# Pairing a Helical Minibinder with a Mixed Strand-and-Loop Surface

The target is a SPOCS domain-containing protein from Eubacteriales. Its binding site poses a chemical problem: nonpolar and charged groups lie side by side. Exposed strands offer Val5, Ala10, Ile51 and Val107, but also Glu48 and Arg52, while the nearby loops carry the acids Asp7, Asp16, Asp109, Glu110 and Glu111. A binder must cover the greasy patches without leaving the charges unanswered.

Target sequence: MGTKVYDLIAYSGLADTLPDYSLRTNPTFKEINVDEMLQIPEQKPDIEQIIRVIAKANILCTKIIETPVSVDATTGERVETEAVDGTILTGYKVGVLGKIDQKIEYVADEETQSVHSAHFSIPFCAHIVLPLSFTPDQGVKVIPYIEDIYALQCDNRNIFKNVTILLDVLIGN

The binder is a 63-residue minibinder that meets this surface with two helices.

Starting design: NDASEEIEEALFQIYIPLLLQLLRLRRQIRKAEGEEKEALRAQYAEVAQQAEAIMKKMAENNQ

Folding the sequences together gives this model.
Amino acid sequence: MGTKVYDLIAYSGLADTLPDYSLRTNPTFKEINVDEMLQIPEQKPDIEQIIRVIAKANILCTKIIETPVSVDATTGERVETEAVDGTILTGYKVGVLGKIDQKIEYVADEETQSVHSAHFSIPFCAHIVLPLSFTPDQGVKVIPYIEDIYALQCDNRNIFKNVTILLDVLIGN
Amino acid sequence: NDASEEIEEALFQIYIPLLLQLLRLRRQIRKAEGEEKEALRAQYAEVAQQAEAIMKKMAENNQ
Repeated sequence: MGTKVYDLIAYSGLADTLPDYSLRTNPTFKEINVDEMLQIPEQKPDIEQIIRVIAKANILCTKIIETPVSVDATTGERVETEAVDGTILTGYKVGVLGKIDQKIEYVADEETQSVHSAHFSIPFCAHIVLPLSFTPDQGVKVIPYIEDIYALQCDNRNIFKNVTILLDVLIGN
Repeated sequence: NDASEEIEEALFQIYIPLLLQLLRLRRQIRKAEGEEKEALRAQYAEVAQQAEAIMKKMAENNQ
């Protein structure tokens, strides 16, 4: 579990290493951002200083989804279909449902400057196009890698938080 | 791994009291004037260097 520190805040949960796609055939992945406005629960004191943000991404389920695709009239094989907006379809994608579990630790805006924590969970979803070589009898595994975590204290009770996630797709038999 | 996580948590436990000291100094600086304010700013810079060193060790533990 990786940590970075920025502006007196420790961010824990960064991936130790990221995939090296130069070693992979048909690398399959997607980057997503998960943004949210978090509010400290009413029962907890106001924030003086956020000190640590801990995040963990988990995949809850995956599903293979069929998509429109063109076929070569001669071979009958699938070929890439490109939309006007640049979207590429190959006949299959993996649908991903996951969640980010988060703990925010902070110093309270009280005379004692006591340390408090609050927990938050946010779901995320993504669709990732699978390569032309994919067939439905192959297994698919999605591995989330947190690339970055950032928190901005907006006021004494509200936090804007962004988590950048690389979703790596492993395809096998 | 478990060893890396134990080291990171130990470093964070060293960081917390330094941060609390910085926050107390920050409150004092807001109230102070003249030479007292400048002396407090010097103390803040010294403690901030110590806190920064711990933060760098936490970042290096990931590599």

In the starting model, binder helix 1 supplied most of the contacts and helix 2 lay against the target's first strand. Nothing here was measured at the bench; structures were predicted, and each effect was called from a structure prediction model's own score for the interface. Each mutant was built on the parent, meaning the best design so far, and replaced it only if predicted to bind better.

## Helix 1 across the strands

The first mutant combined p.Glu8Ile, p.Leu20Ile and p.Leu23Phe. In the parent, binder Glu8 hydrogen-bonded to and packed against the target's Thr3, Leu20 packed on Val107, and Leu23 covered Gln49 and Val107. The mutant was predicted to bind far worse, so the parent stayed. The model gave no dependable placement for the new side chains, which leaves the cause open among the three swaps.

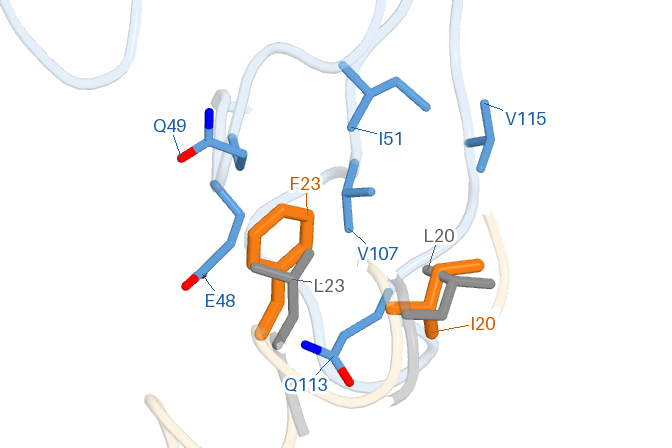
Close-up of p.Leu23Phe and p.Leu20Ile in helix 1, with the old side chains in gray, the new ones in orange and target residues, including Gln49, Ile51 and Val107, in blue. Throughout, dashed lines are the polar contacts of just the one model drawn; only those that persist from model to model count as bonds in the text.

The next mutant carried p.Phe12Trp, p.Leu19Met and p.Arg26Gln. Binder Phe12 had packed on the target's Ala10, Ile51 and Arg52, Leu19 on Leu8 and Ile51, and Arg26 had formed a salt bridge with Glu48. Predicted binding was greatly reduced, and the parent was kept. Again no reliable pose emerged. Glutamine has no charge to offer Glu48, which may have contributed, but the swaps were not separated.

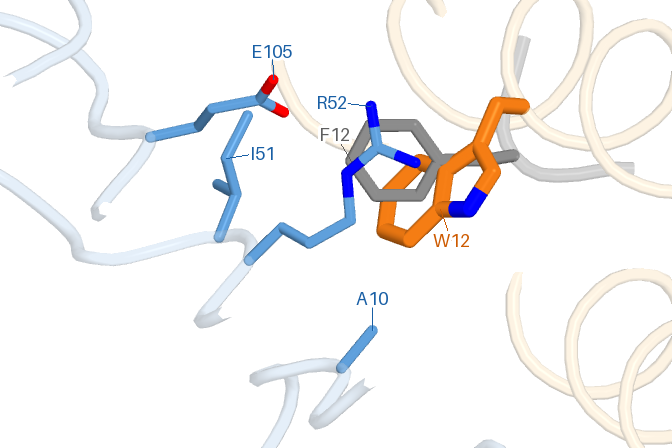
Close-up of p.Phe12Trp beside the target's Ala10, Ile51 and Arg52.

A single swap, p.Leu19Ile, then tested the residue that packed on the target's Leu8 and Ile51. Predicted binding was essentially unchanged, and the parent was retained. Ile19 still packed on Leu8 but no longer on Ile51. The two side chains are alike in size and polarity, which probably explains the small effect.

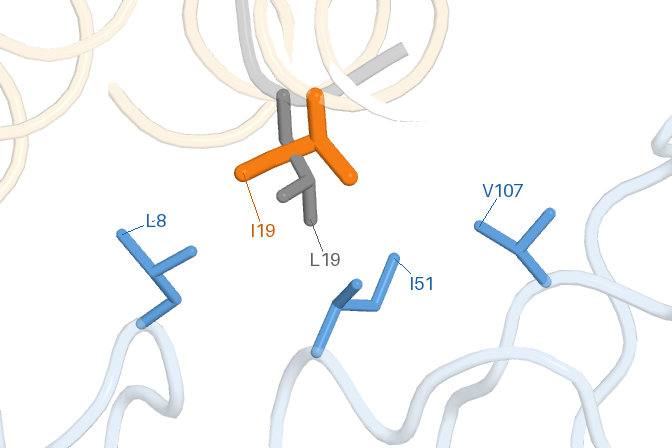
Close-up of p.Leu19Ile near the target's Leu8 and Ile51.

Another mutant joined p.Phe12Tyr, p.Arg26Ser and p.Arg27Phe. Phe12 and Arg26 had the contacts already described. Binder Arg27 made salt bridges with the target's Glu48 and Asp109, a side-chain hydrogen bond to the backbone of Glu110, and packing against Gln113. This mutant was predicted to bind far worse and was set aside. Its interface could not be placed with confidence; the loss of two positive charges facing acids is a likely factor, though not an isolated one.

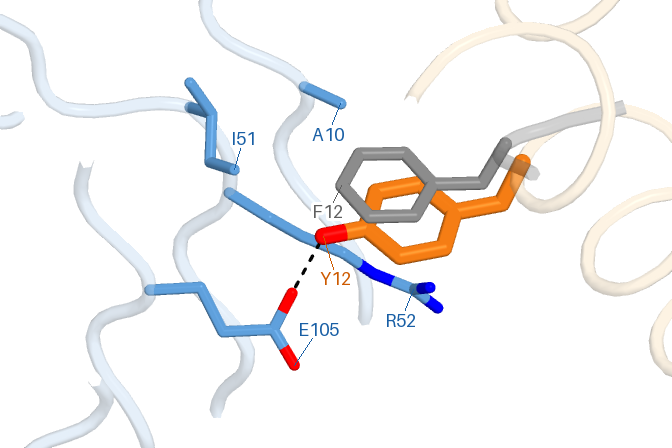
Close-up of p.Phe12Tyr beside the target's Ala10, Ile51 and Arg52.

## Arg27 and the acidic loop

The swap p.Arg27Phe was next made alone, replacing the same network of contacts with Glu48, Asp109, Glu110 and Gln113. Predicted binding was again greatly reduced, this time from one change, and the parent remained. The model offered no trustworthy pose. Phenylalanine is uncharged, so it probably could not answer the target's acids as arginine had.

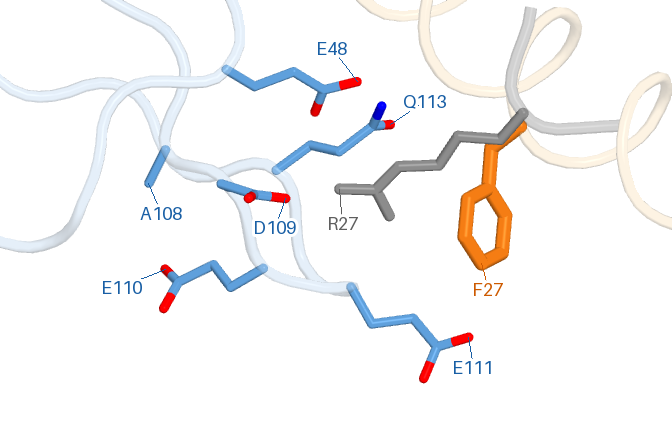
Close-up of p.Arg27Phe near the target's Glu48, Asp109, Glu110 and Gln113.

## Helix 2 and the target's first strand

Attention moved to a mutant with p.Glu8Asn, p.Met55Lys and p.Ala59Asn. Binder Glu8 contacted the target's Thr3, Met55 packed on Val5, and Ala59 came only marginally near Thr3. The mutant was predicted to bind better and became the parent. Asn8 held no lasting contact, and Asn59 just grazed Tyr11. Lys55 formed a salt bridge with Asp7, hydrogen-bonded to the backbone of Asp7 and Ile9, and packed on Ile9. The whole pose moved, and Arg26 gained a hydrogen bond to Gln49. Lysine's positive charge near Asp7 may have helped, but the three swaps were not tested apart.

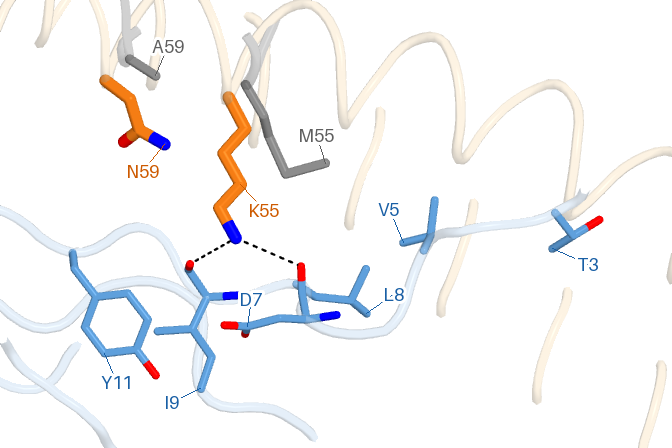
Close-up of p.Met55Lys and p.Ala59Asn near the target's Val5, Asp7, Ile9 and Tyr11.

The single swap p.Ala51Ile altered a helix 2 residue with no stable target contact. It was predicted to bind better and was carried forward. Ile51 of the binder made only glancing contact with the target's Leu8, yet the pose shifted: the backbone of binder Asn1 hydrogen-bonded to Asp16, Arg26 regained its salt bridge with Glu48, and Lys55 packed on Val5. In exchange, Arg26 lost its bond to Gln49, and Lys55 lost its salt bridge with Asp7 and its hydrogen bond to the backbone of Ile9. With gains and losses mixed, the contacts do not fully explain the improvement.

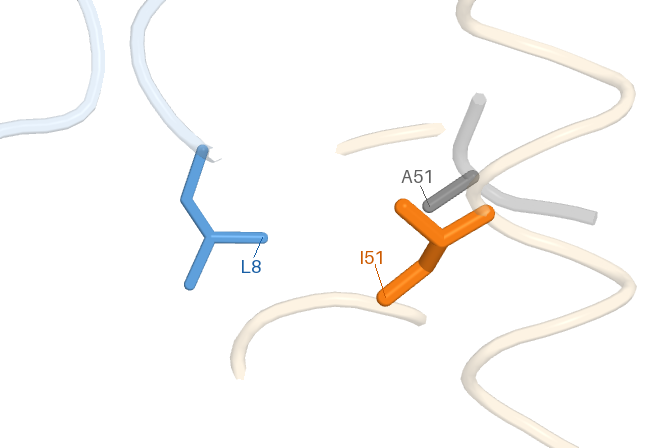
Close-up of p.Ala51Ile in helix 2 near the target's Leu8.

## The helix 1 face and its charged end

The following mutant paired p.Ile16Leu with p.Arg30Lys, neither position having a steady target contact. Predicted binding was improved, and this mutant became the parent. Leu16 only brushed the target's Ile51, and Lys30 touched nothing consistently. Elsewhere, the backbone of binder Leu23 gained a hydrogen bond to Gln113, while Phe12 lost its packing on Ile51 and Leu20 its packing on Val107. Both swaps were conservative, and the contacts give no clear reason for the gain.

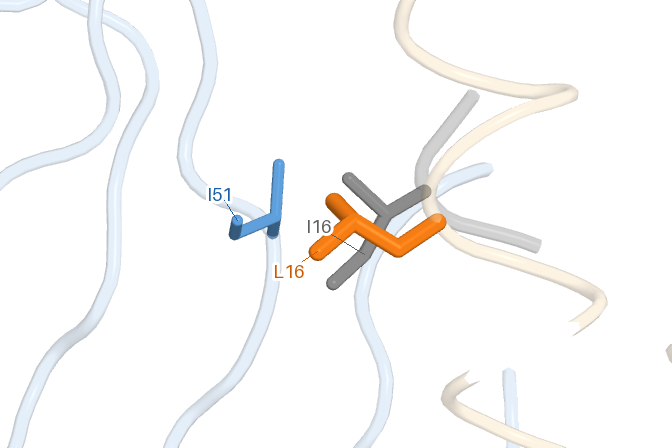
Close-up of p.Ile16Leu near the target's Ile51.

Then came p.Leu16Asn, p.Arg27Lys and p.Gln63Arg together. Leu16 made its slight contact with the target's Ile51, Arg27 held its full network, and Gln63 had no settled partner. The mutant was predicted to bind worse, and the parent stood. Asn16 still grazed Ile51, Arg63 came close to Asp16, and Lys31 gained a salt bridge with Glu111. Lys27 kept only its packing on Gln113. Positive charge alone apparently did not preserve the arginine's contacts, though the other swaps may share the blame.

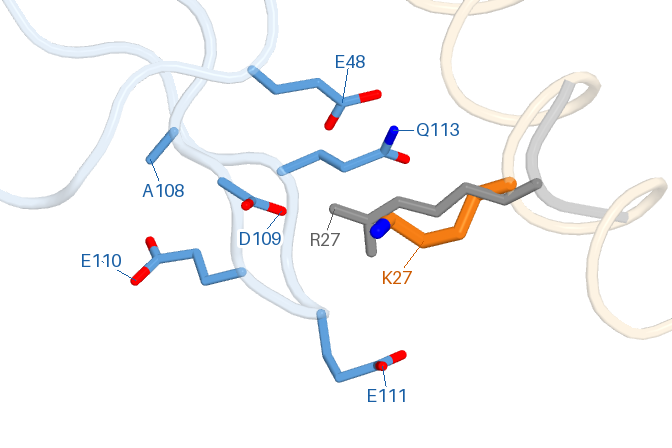
Close-up of p.Arg27Lys near the target's Glu48, Asp109, Glu110 and Gln113.

The mutant with p.Glu5Ile, p.Arg27Tyr and p.Met58Ser changed binder residues that touched the target's Met1 (Glu5), the acidic network (Arg27) and Val5 (Met58). It was predicted to bind far worse, leaving the parent in place. The pose shifted. Ile5 and Ile7 formed backbone-to-backbone hydrogen bonds with Val5 and Thr3, Ile7 also packed on Val5, and Ser4 packed on Tyr6. Tyr27 packed on Glu110, Glu111 and Gln113, but Ser58 lost steady contact, as did Asn8 with Thr3; Glu9 lost its salt bridge with Arg52, and Asn1 its bond to Asp16. Uncharged tyrosine could not replace arginine's salt bridges, a probable but unisolated cause.

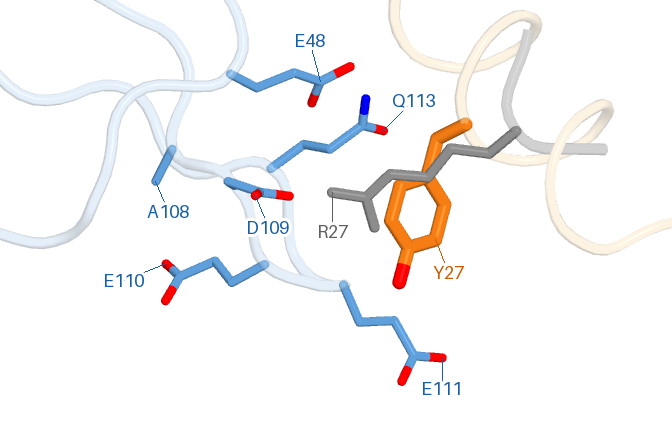
Close-up of p.Arg27Tyr near the target's Glu110, Glu111 and Gln113.

Next, p.Glu5Ser, p.Phe12Gln and p.Leu19Trp were combined. Glu5 packed on the target's Met1, Phe12 on Ala10 and Arg52, and Leu19 on Leu8 and Ile51. Predicted binding fell sharply, and the parent was unchanged. No new contact could be assigned with confidence. Polar glutamine is a poorer match than phenylalanine for nonpolar Ala10, which may be part of the story.

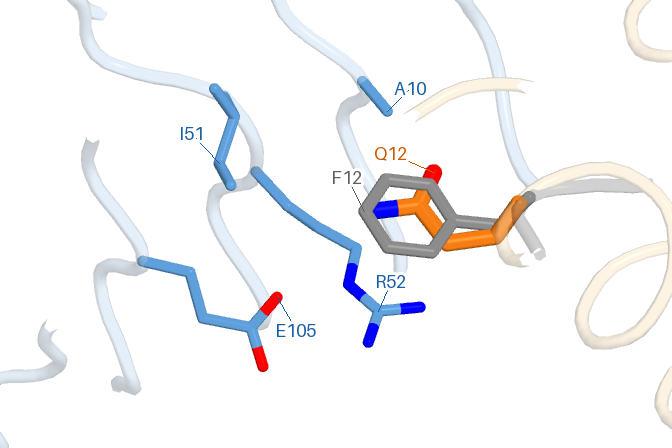
Close-up of p.Phe12Gln, laid onto the parent's pose, beside the target's Ala10, Ile51 and Arg52.

The pair p.Phe12Glu and p.Arg27Asn altered the same Phe12 packing and the Arg27 network. This mutant, too, was predicted to bind far worse and was not kept. Glu12 did form a salt bridge with the target's Arg52, Ser4 hydrogen-bonded to Asp16, and Leu11 packed on Ala10. Asn27, however, kept only packing on Gln113, and Asn1, Glu5 and Asn8 lost their contacts with Asp16, Met1 and Thr3. The loss of positive charge at 27 probably mattered, although the effect of Glu12 was not separated.

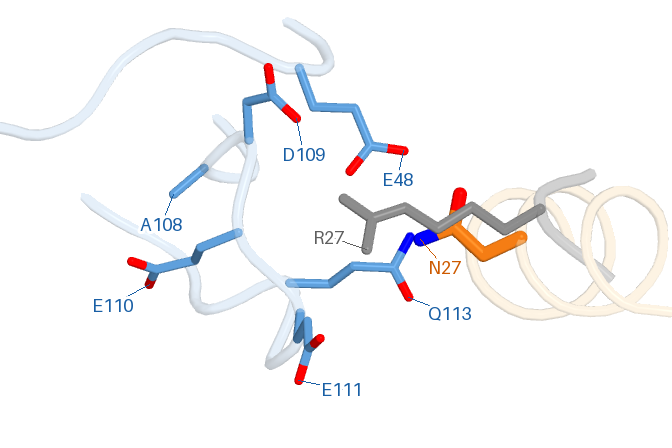
Close-up of p.Arg27Asn near the target's Glu48, Asp109, Glu110 and Gln113.

## The binder's amino terminus

A mutant with p.Asn1Ser, p.Ser4Arg and p.Ile7Lys changed the start of the chain. The backbone of Asn1 hydrogen-bonded to the target's Asp16; Ser4 and Ile7 had no steady contacts. The mutant was predicted to bind better and became the parent. Ser1 kept the backbone bond, and Lys7 remained without a partner. Arg4 formed a salt bridge with Asp16, packed on it, and hydrogen-bonded to its backbone. That pairing of opposite charges is the likeliest contributor, but it was not tested alone.

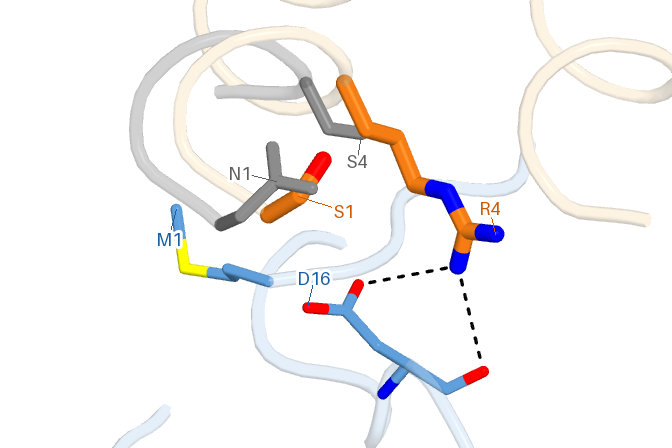
Close-up of p.Asn1Ser and p.Ser4Arg near the target's Met1 and Asp16.

## Both helices near the first strand

The swaps p.Phe12Leu, p.Met58Ala and p.Asn62Tyr were made together. Phe12 packed on the target's Ala10, Ile51 and Arg52, Met58 on Val5, and Asn62 on Gly2 and Thr3, with a side-chain hydrogen bond to the backbone of Thr3. Predicted binding was much reduced, so the parent held. Leu12 packed on Thr3 instead, Ala58 made only fleeting contact with Thr3 and Val5, and Tyr62 packed on Gly2 and Leu14. Arg27 and Lys31 gained salt bridges with Glu111, and Lys55 packed on Asp7, but Arg4 lost its salt bridge with Asp16. Alanine's smaller side chain may have left Val5 less covered, one possible factor among several.

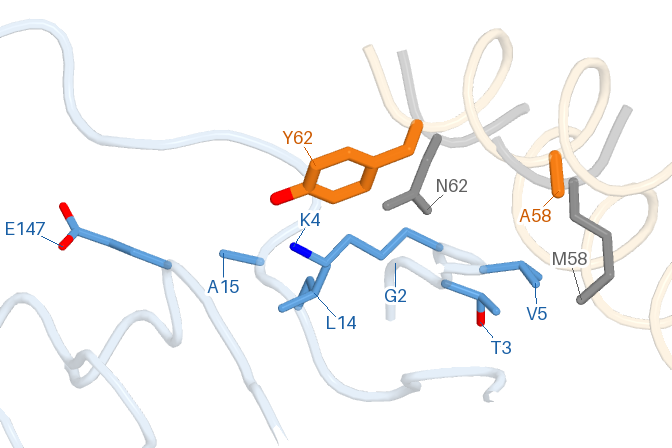
Close-up of p.Asn62Tyr and p.Met58Ala near the target's Gly2, Thr3, Val5 and Leu14.

Another mutant paired p.Tyr15Leu with p.Asn61Leu. Tyr15 packed on the target's Val5 and hydrogen-bonded through its side chain to the backbone of Leu8; Asn61 had no steady contact. It was predicted to bind better and became the parent. Neither new leucine made a lasting contact with the target, so the contacts leave the gain unexplained.

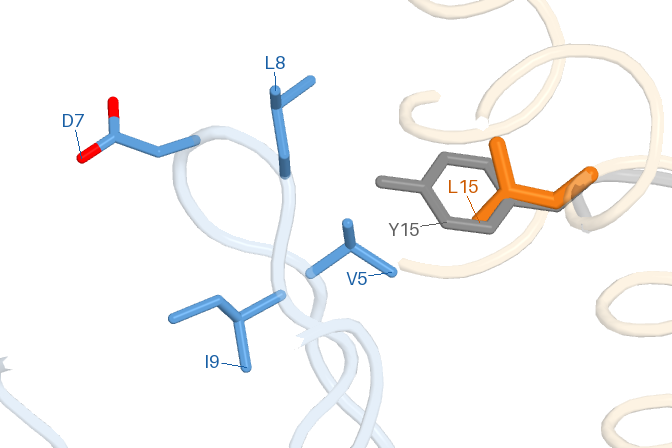
Close-up of p.Tyr15Leu near the target's Val5 and Leu8.

Finally, p.Asn8Tyr was made alone, at a residue that packed on the target's Thr3. It was predicted to bind worse, and the parent was kept. Tyr8 packed on Thr3 and Ser12 and hydrogen-bonded to the backbone of Tyr11; Leu20 packed on Val107 and Asn59 on Val5, while Asn62 lost its packing on Gly2. The added contacts do not account for the decline.

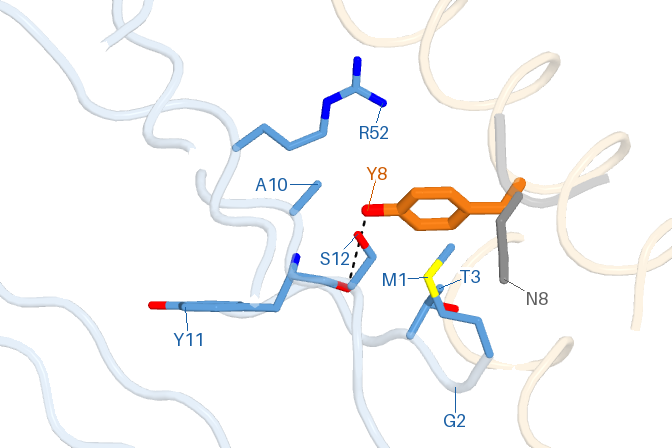
Close-up of p.Asn8Tyr near the target's Thr3, Tyr11 and Ser12.

The overall best was therefore the mutant that introduced Leu15 and Leu61, predicted to bind far better than the starting design.

Final design: SDAREEKNEALFQILLPLLLQLLRLRRQIKKAEGEEKEALRAQYAEVAQQIEAIKKKMNELNQ

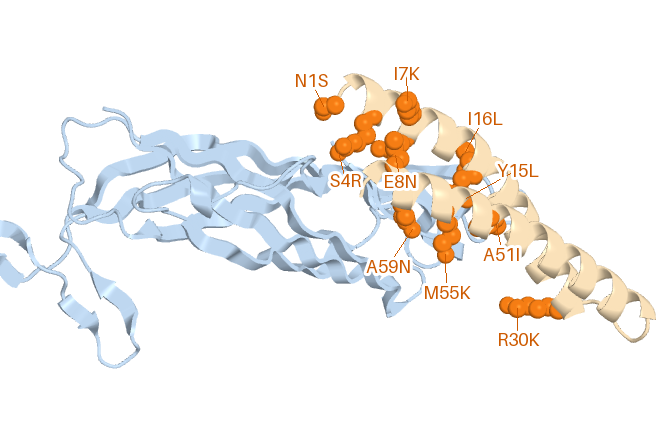
The whole final complex, with the target in pale blue, the binder in pale orange and the side chains that differ from the start shown as orange spheres.

## What this target wants from a binder

The predictions favor arginine at binder position 27, where it answers the target's Glu48 and Asp109 and reaches Glu110 and Gln113. Phenylalanine there was strongly unfavorable by itself; lysine, tyrosine and asparagine appeared only in mutants that also fared worse, with other swaps present. Arginine at 26, facing Glu48, is favored more tentatively, since its losses were never isolated.

Phenylalanine at 12, over Ala10 and Arg52, is also worth keeping: every mutant that replaced it was predicted to bind far worse, though always alongside other swaps. Position 19 wants a medium-sized nonpolar side chain, with leucine and isoleucine equivalent in the predictions. On helix 2, isoleucine at 51 is favored on its own evidence, while Lys55 near Val5 and Asp7, and Met58 on Val5, have only combined support. Arg4, opposite Asp16, is a promising charge pairing with the same limit.

The predictions advise against uncharged replacements for Arg27 and against tyrosine at position 8. They also caution against judging a swap by its contacts alone: Tyr8 gained contacts and was predicted to bind worse, while the mutant with Leu15 lost some and was predicted to bind better.